# Mutating a minibinder against a YceI family protein

The target is a YceI family protein from Ekhidna sp., or possibly one domain of it.

Target sequence: MALYIRVVLLLFITNSAYAQLHFHPERSSMKITGTSSLHDWEMTVNEFNVTGVITHTQVQNLKATIKAKSMESGKSIMDDKAYDAVQADDYPEIIFSAKTLQISGNSIVGKGNLVIGGESRVIDLDAVIVKSGTEMQIQGKVPLKMSDFNITPPTAMFGTLKTGDEVVIHYDIFLTK

Starting 63-residue minibinder: QNLSEDEQKQKEKYEKIISEGLPKLSEAYKKNDGSGDFTDEEEVSMMELADVMVEYYELFLNQ

The target's site comprises loop residues Ser37, Leu38, His39, Lys75, Ala156, Met157, Phe158, Thr160 and Leu161, plus helical Ile77 and Lys81. Two binder helices face it. All structures and binding effects here come from a computational model's assessment of the interface, not from measurement. Each variant is made from the baseline, the best design so far, and compared with it. Mutations are always in the binder.

## Both helices against the target loops

The first variant combines Tyr14→Phe, Leu25→Ile and Ser45→Thr. Tyr14 rests on target Leu38 and Leu25 on target Phe158, while Ser45 meets target Met157 and Phe158, hydrogen-bonding to the latter's backbone. Predicted affinity falls steeply. No reliable pose emerges, so the lost hydroxyl and the added branching near the backbone remain inseparable suspects.

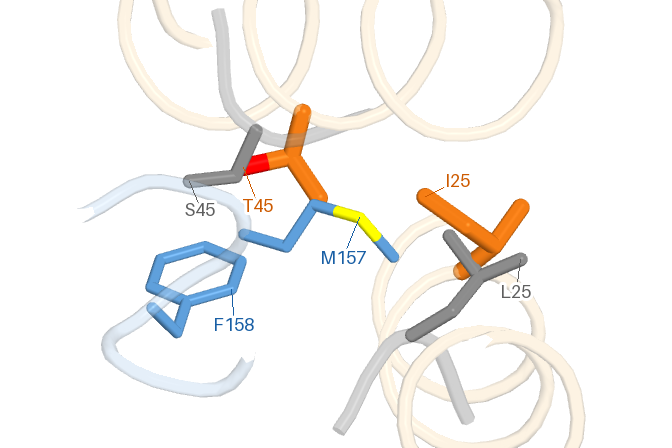
Ser45→Thr and Leu25→Ile beside target Met157 and Phe158, with old side chains gray, new ones orange and target residues blue. Only one of the repeated predictions is pictured each time, with dashes for its possible hydrogen bonds; the text follows the consensus of the predictions, so the two can differ.

Glu42→His changes a helix 2 residue that grazes target Phe158. The variant is predicted to bind worse. Histidine makes the same marginal contact, leaving the decline unexplained.

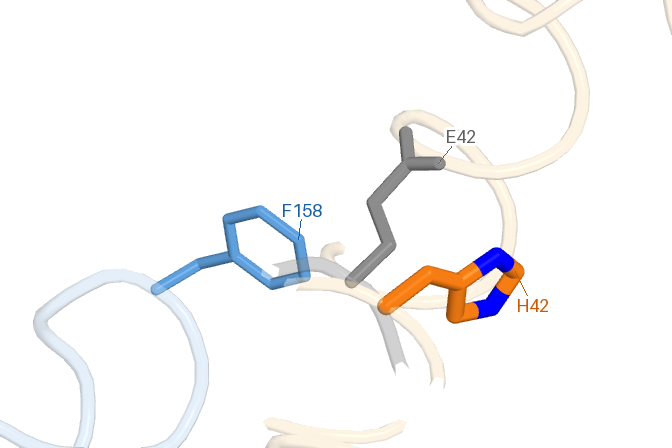
Glu42→His beside target Phe158.

Tyr14→Met replaces the ring against target Leu38, while Glu42→Pro alters the fringe near target Phe158. Predicted affinity drops sharply, and the binder cannot be placed confidently. Proline may disturb helix 2, or methionine may pack less well than the ring.

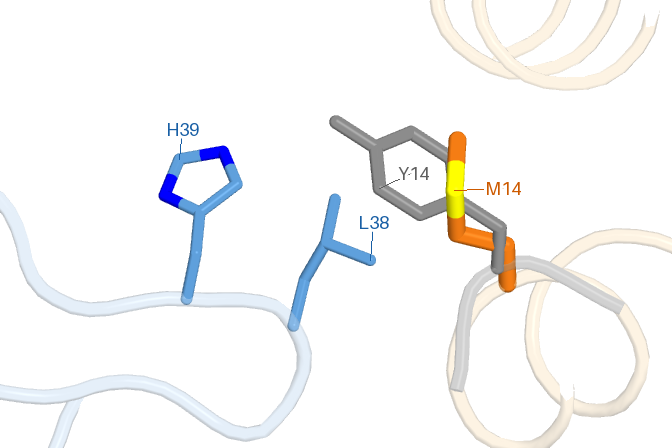
Tyr14→Met near target Leu38 and His39.

## Helix 1 beside target Thr160

Glu20→Lys reverses the charge of a residue lying against target Thr160. Predicted affinity is essentially unchanged, and the baseline stays. Lysine keeps the contact, suggesting that charge matters little beside this neutral threonine.

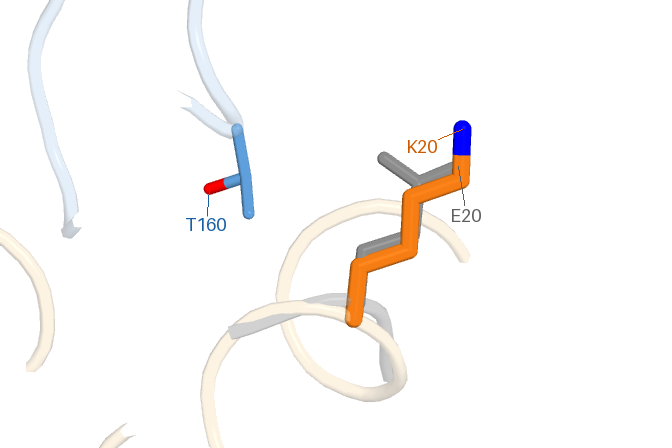
Glu20→Lys beside target Thr160.

Gly21→Leu adds a side chain where the binder skims target Phe158 and Thr160. This variant is predicted to bind far worse. It has no dependable pose; leucine plausibly needs more room than the loop leaves.

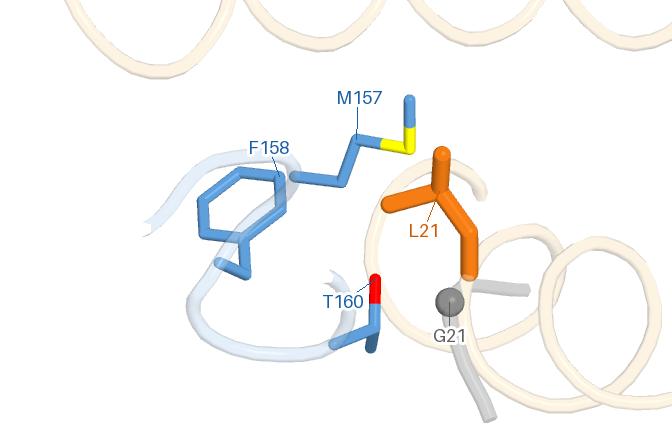
Gly21→Leu near target Met157, Phe158 and Thr160.

Glu20→Arg and Lys24→Arg change two neighbours of target Thr160, with Lys24 also touching target Phe158. Predicted affinity holds about level, and neither is kept. The contacts persist and Arg24 adds a hydrogen bond to the target Phe158 backbone, perhaps merely replacing one with water.

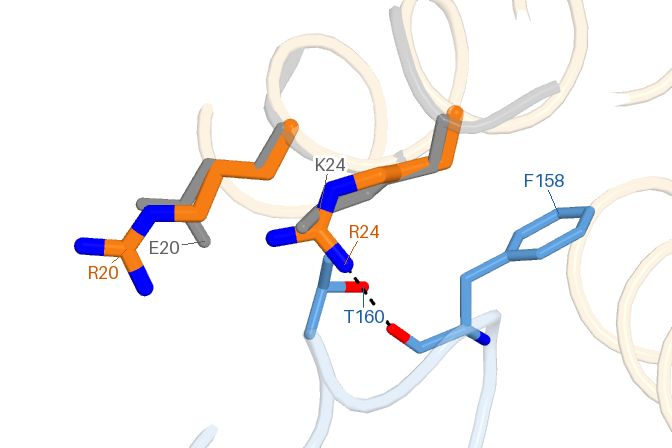
Lys24→Arg and Glu20→Arg beside target Phe158 and Thr160.

## Around target Met157 and Leu38

Glu48→Asp shortens a helix 2 residue that contacts target Ile77 and Ala156, forms a salt bridge with target Lys81 and hydrogen-bonds to the target Met157 backbone. Predicted affinity falls. Asp48 only leans on target Met157, probably lacking the reach for both polar bonds. Binder Ile17 and Leu49 lose target Met157, and Val52 loses target Leu38, although Ile17 gains target Thr160.

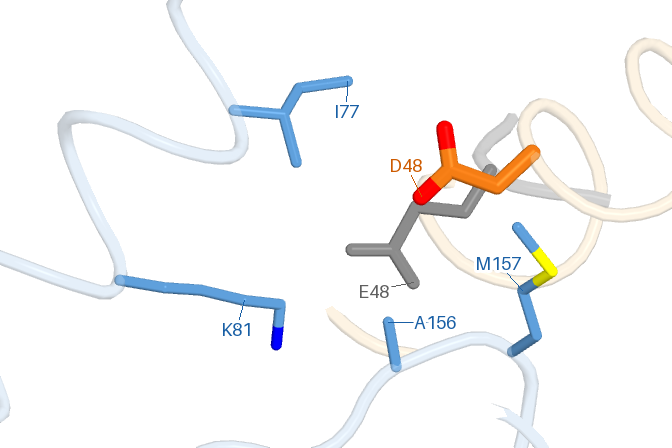
Glu48→Asp among target Ile77, Lys81, Ala156 and Met157.

Ile17→Tyr enlarges a helix 1 residue sitting against target Met157 and Leu161. Predicted affinity rises, and this becomes the baseline. Tyr17 touches target Ser37, Leu38, Thr160 and Leu161, while binder Glu20 eases off target Thr160. The longer aromatic side chain likely helps by spanning two loops.

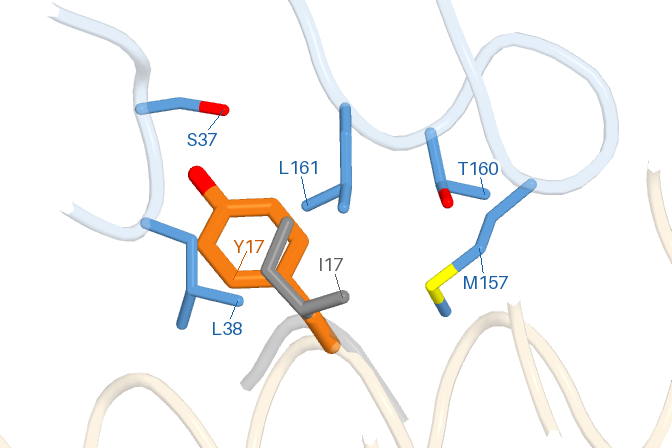
Ile17→Tyr among target Ser37, Leu38, Met157, Thr160 and Leu161.

Tyr14→Phe, Tyr17→Gln and Glu55→Gln come together. Tyr14 now contacts target Leu38 and His39, Tyr17 spans the loops, and Glu55 forms a salt bridge with target Lys75. The variant is predicted to bind much worse and yields no trustworthy pose. Losing a hydroxyl, a ring or a charge could each contribute.

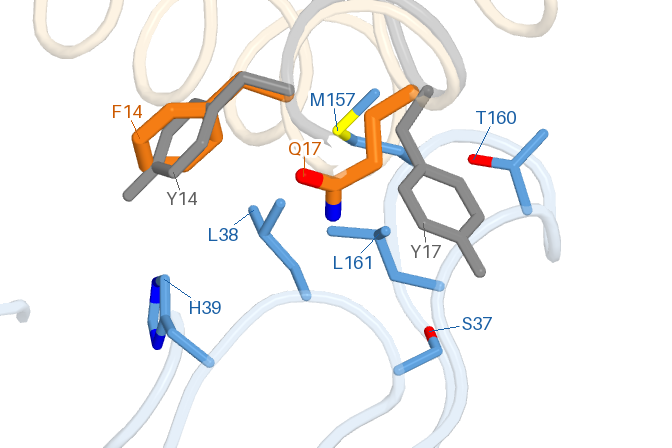
Tyr17→Gln and Tyr14→Phe laid onto the earlier pose, with target Ser37, Leu38, His39, Met157, Thr160 and Leu161.

## Helix 2 and the surroundings of target Phe158

Glu42→Asp shortens the acid grazing target Phe158, and Tyr57→Arg replaces a residue with no consistent target contact. The pair is predicted to bind better, and both join the baseline. Asp42 still only grazes the target and Arg57 finds no steady partner, so the contacts neither explain the gain nor assign it.

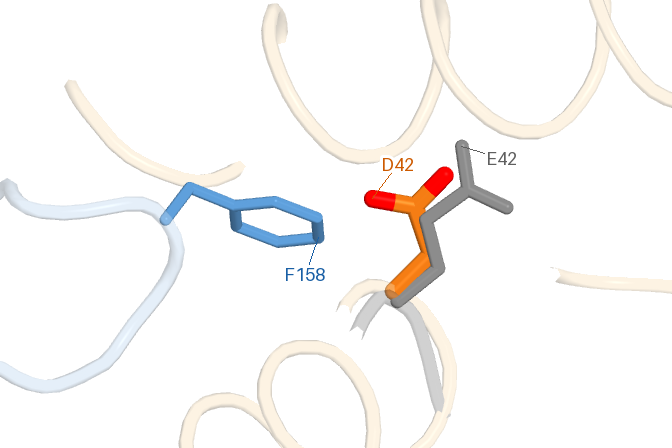
Glu42→Asp beside target Phe158.

Met46→Phe changes a residue just brushing target Phe158, while Glu55→Gln neutralizes the partner of target Lys75. A large fall in predicted affinity follows. Phe46 presses on target Phe158, which binder Leu25 loses. Gln55 hydrogen-bonds to target His39, and binder Asp51 takes over the salt bridge. The new ring may displace better packing, or the substitute bridge may be poorer.

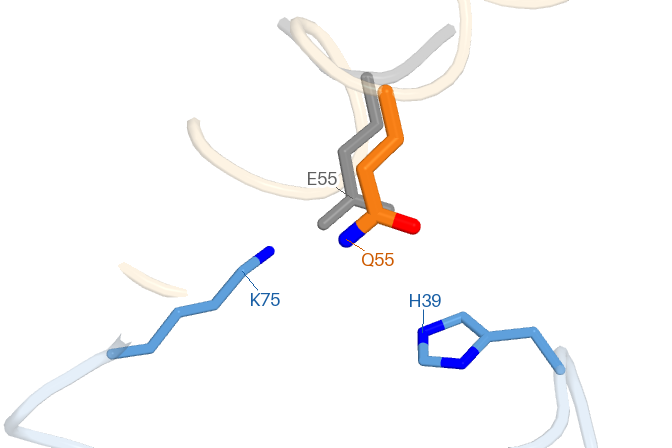
Glu55→Gln near target His39 and Lys75.

Ala28→Glu and Asp42→His enlarge two residues at the edge of target Phe158, and Leu49→Phe enlarges one against target Met157. Predicted affinity falls markedly. Glu28, His42 and binder Glu41 all engage target Phe158, and Phe49 keeps target Met157. However, Ser45 loses its backbone hydrogen bond, Tyr17 leaves target Ser37 and Val52 leaves target Met157. The added bulk probably shifts the loop's seating.

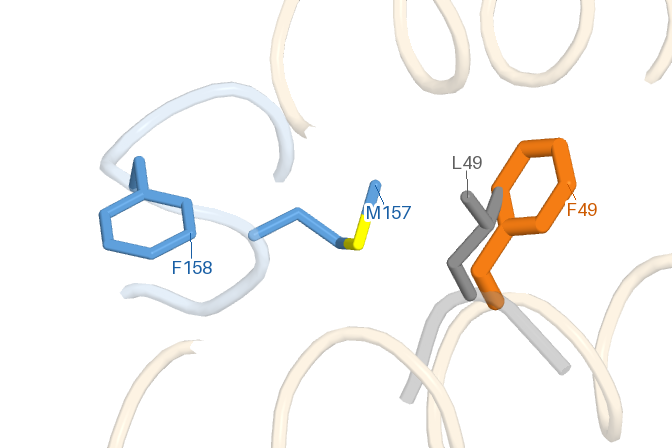
Leu49→Phe beside target Met157 and Phe158.

Tyr17→Lys, Glu48→Asn and Leu49→Ile alter the loop-spanning ring, the acid paired with target Lys81 and a contact with target Met157. The result is predicted to bind far worse, with no reliable placement. Asparagine is short, like the aspartate tried earlier, but no single mutation can be blamed.

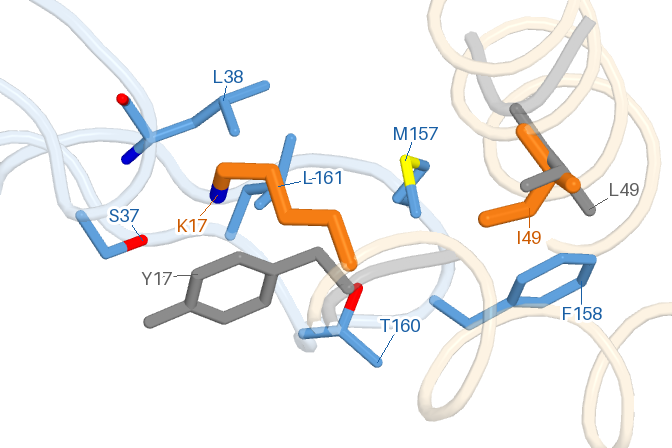
Tyr17→Lys and Leu49→Ile laid onto the earlier pose, with target Ser37, Leu38, Met157, Phe158, Thr160 and Leu161.

Glu43→Lys reverses a helix 2 charge that has no lasting target contact. Predicted affinity scarcely moves, and Glu43 stays. Lysine also finds no partner, which probably explains the indifference.

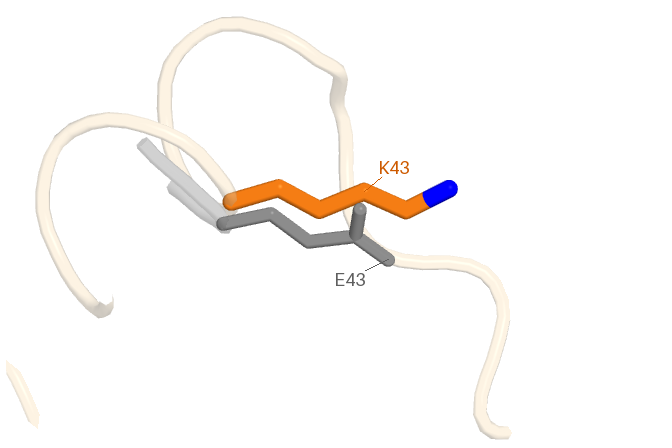
Glu43→Lys, with no target residue close enough to draw.

## The helix 1 face and the interface rim

Tyr17→Phe removes the hydroxyl from the loop-spanning ring, while Val44→Ile enlarges a residue lightly touching target Ile77 and Lys81. Predicted affinity drops steeply. Both new residues keep their predecessors' partners, so the contacts offer no explanation.

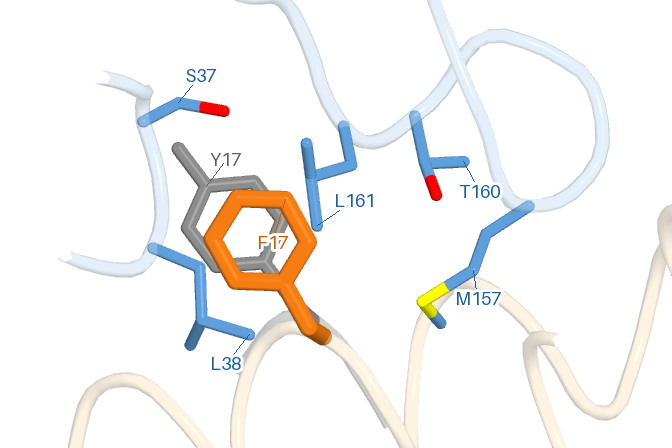
Tyr17→Phe among target Ser37, Leu38, Met157, Thr160 and Leu161.

Gly21→Ala, Asp40→Lys and Val44→Ile are combined. Gly21 skims target Phe158 and Thr160, Asp40 has no steady partner, and Val44 brushes target Ile77 and Lys81. Predicted affinity rises, and all three enter the baseline. The only new contact is a faint one between Ala21 and target Met157. A methyl may fit where leucine seemingly cannot, though its contribution is not isolated. Ile44 is tolerated here, suggesting that the missing Tyr17 hydroxyl hurts the preceding variant.

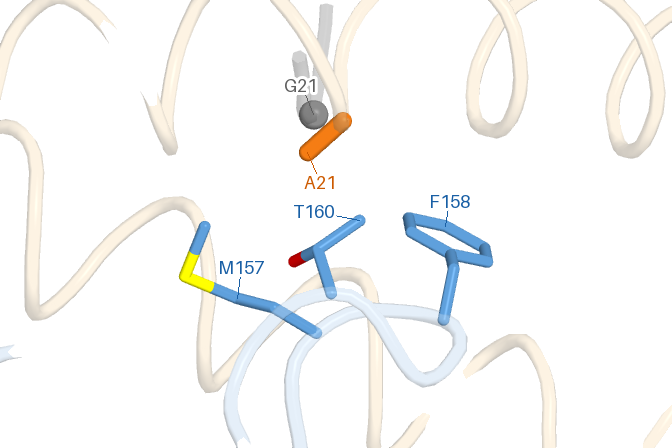
Gly21→Ala near target Met157, Phe158 and Thr160.

Asp42→Trp puts a large ring where aspartate grazes target Phe158. This variant is predicted to bind much worse. Trp42 and binder Ala28 and Glu41 close against target Phe158, while Tyr17 trades target Ser37 for Leu38. Ser45 loses its backbone hydrogen bond and Glu48 loses target Ala156, again suggesting that bulk here unseats the loop.

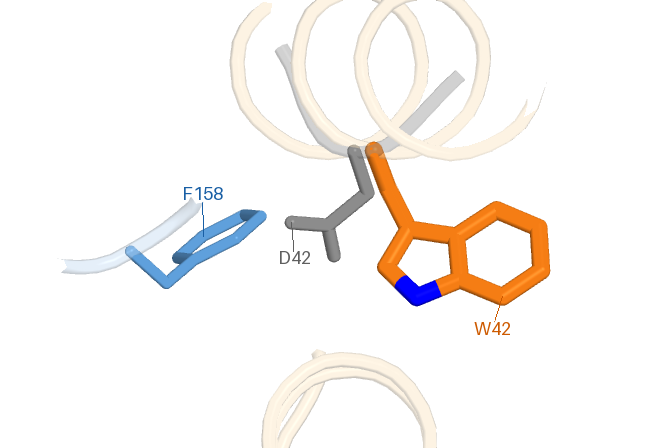
Asp42→Trp beside target Phe158, with the old binder laid onto the new pose.

Gln10→Met replaces a hydrogen-bond partner of the target Leu38 backbone, and Glu20→Ala trims a residue in faint contact with target Thr160. Predicted affinity stays about the same, so the baseline stands. Met10 and Ala20 only brush those partners. Binder Lys13 takes up the hydrogen bond, which may compensate.

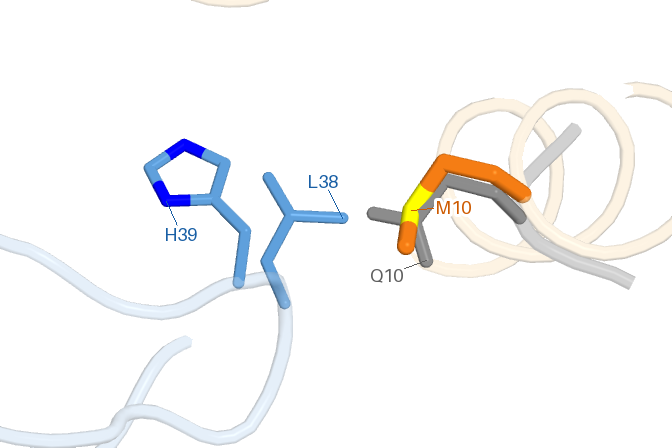
Gln10→Met near target Leu38 and His39.

## The whole interface

The best design carries Ile17→Tyr, Gly21→Ala, Asp40→Lys, Glu42→Asp, Val44→Ile and Tyr57→Arg. It is predicted to bind far better than the start, with a confidently modelled interface.

Final sequence: QNLSEDEQKQKEKYEKYISEALPKLSEAYKKNDGSGDFTKEDEISMMELADVMVEYRELFLNQ

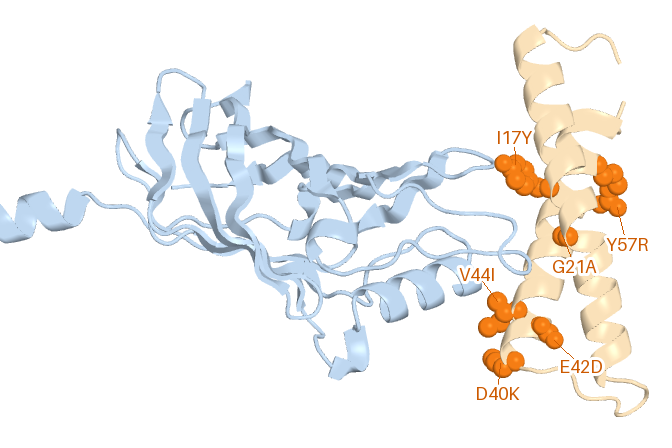
The final complex, with the target pale blue, the binder pale orange and side chains that differ from the start as orange spheres.

The predictions favor tyrosine at binder position 17, spanning two target loops, and glutamate at 48, long enough to reach target Lys81 and the Met157 backbone. Position 21 is best kept small, while 20 and 43 tolerate charge reversal.

The favored design also sets binder Tyr14, Leu25, Met47, Leu49 and Val52 against the target's hydrophobic Leu38, Ile77, Met157 and Phe158. Binder Ser45 bonds to the loop backbone, and Glu55 pairs with target Lys75. Support for these is weaker, since none is mutated alone.

The predictions disfavor shortening Glu48, leucine at 21, and histidine or tryptophan at 42, where the best design has a short acid. Extra packing around target Phe158 repeatedly accompanies lost contacts elsewhere and lower predicted affinity, so that loop appears best left uncrowded.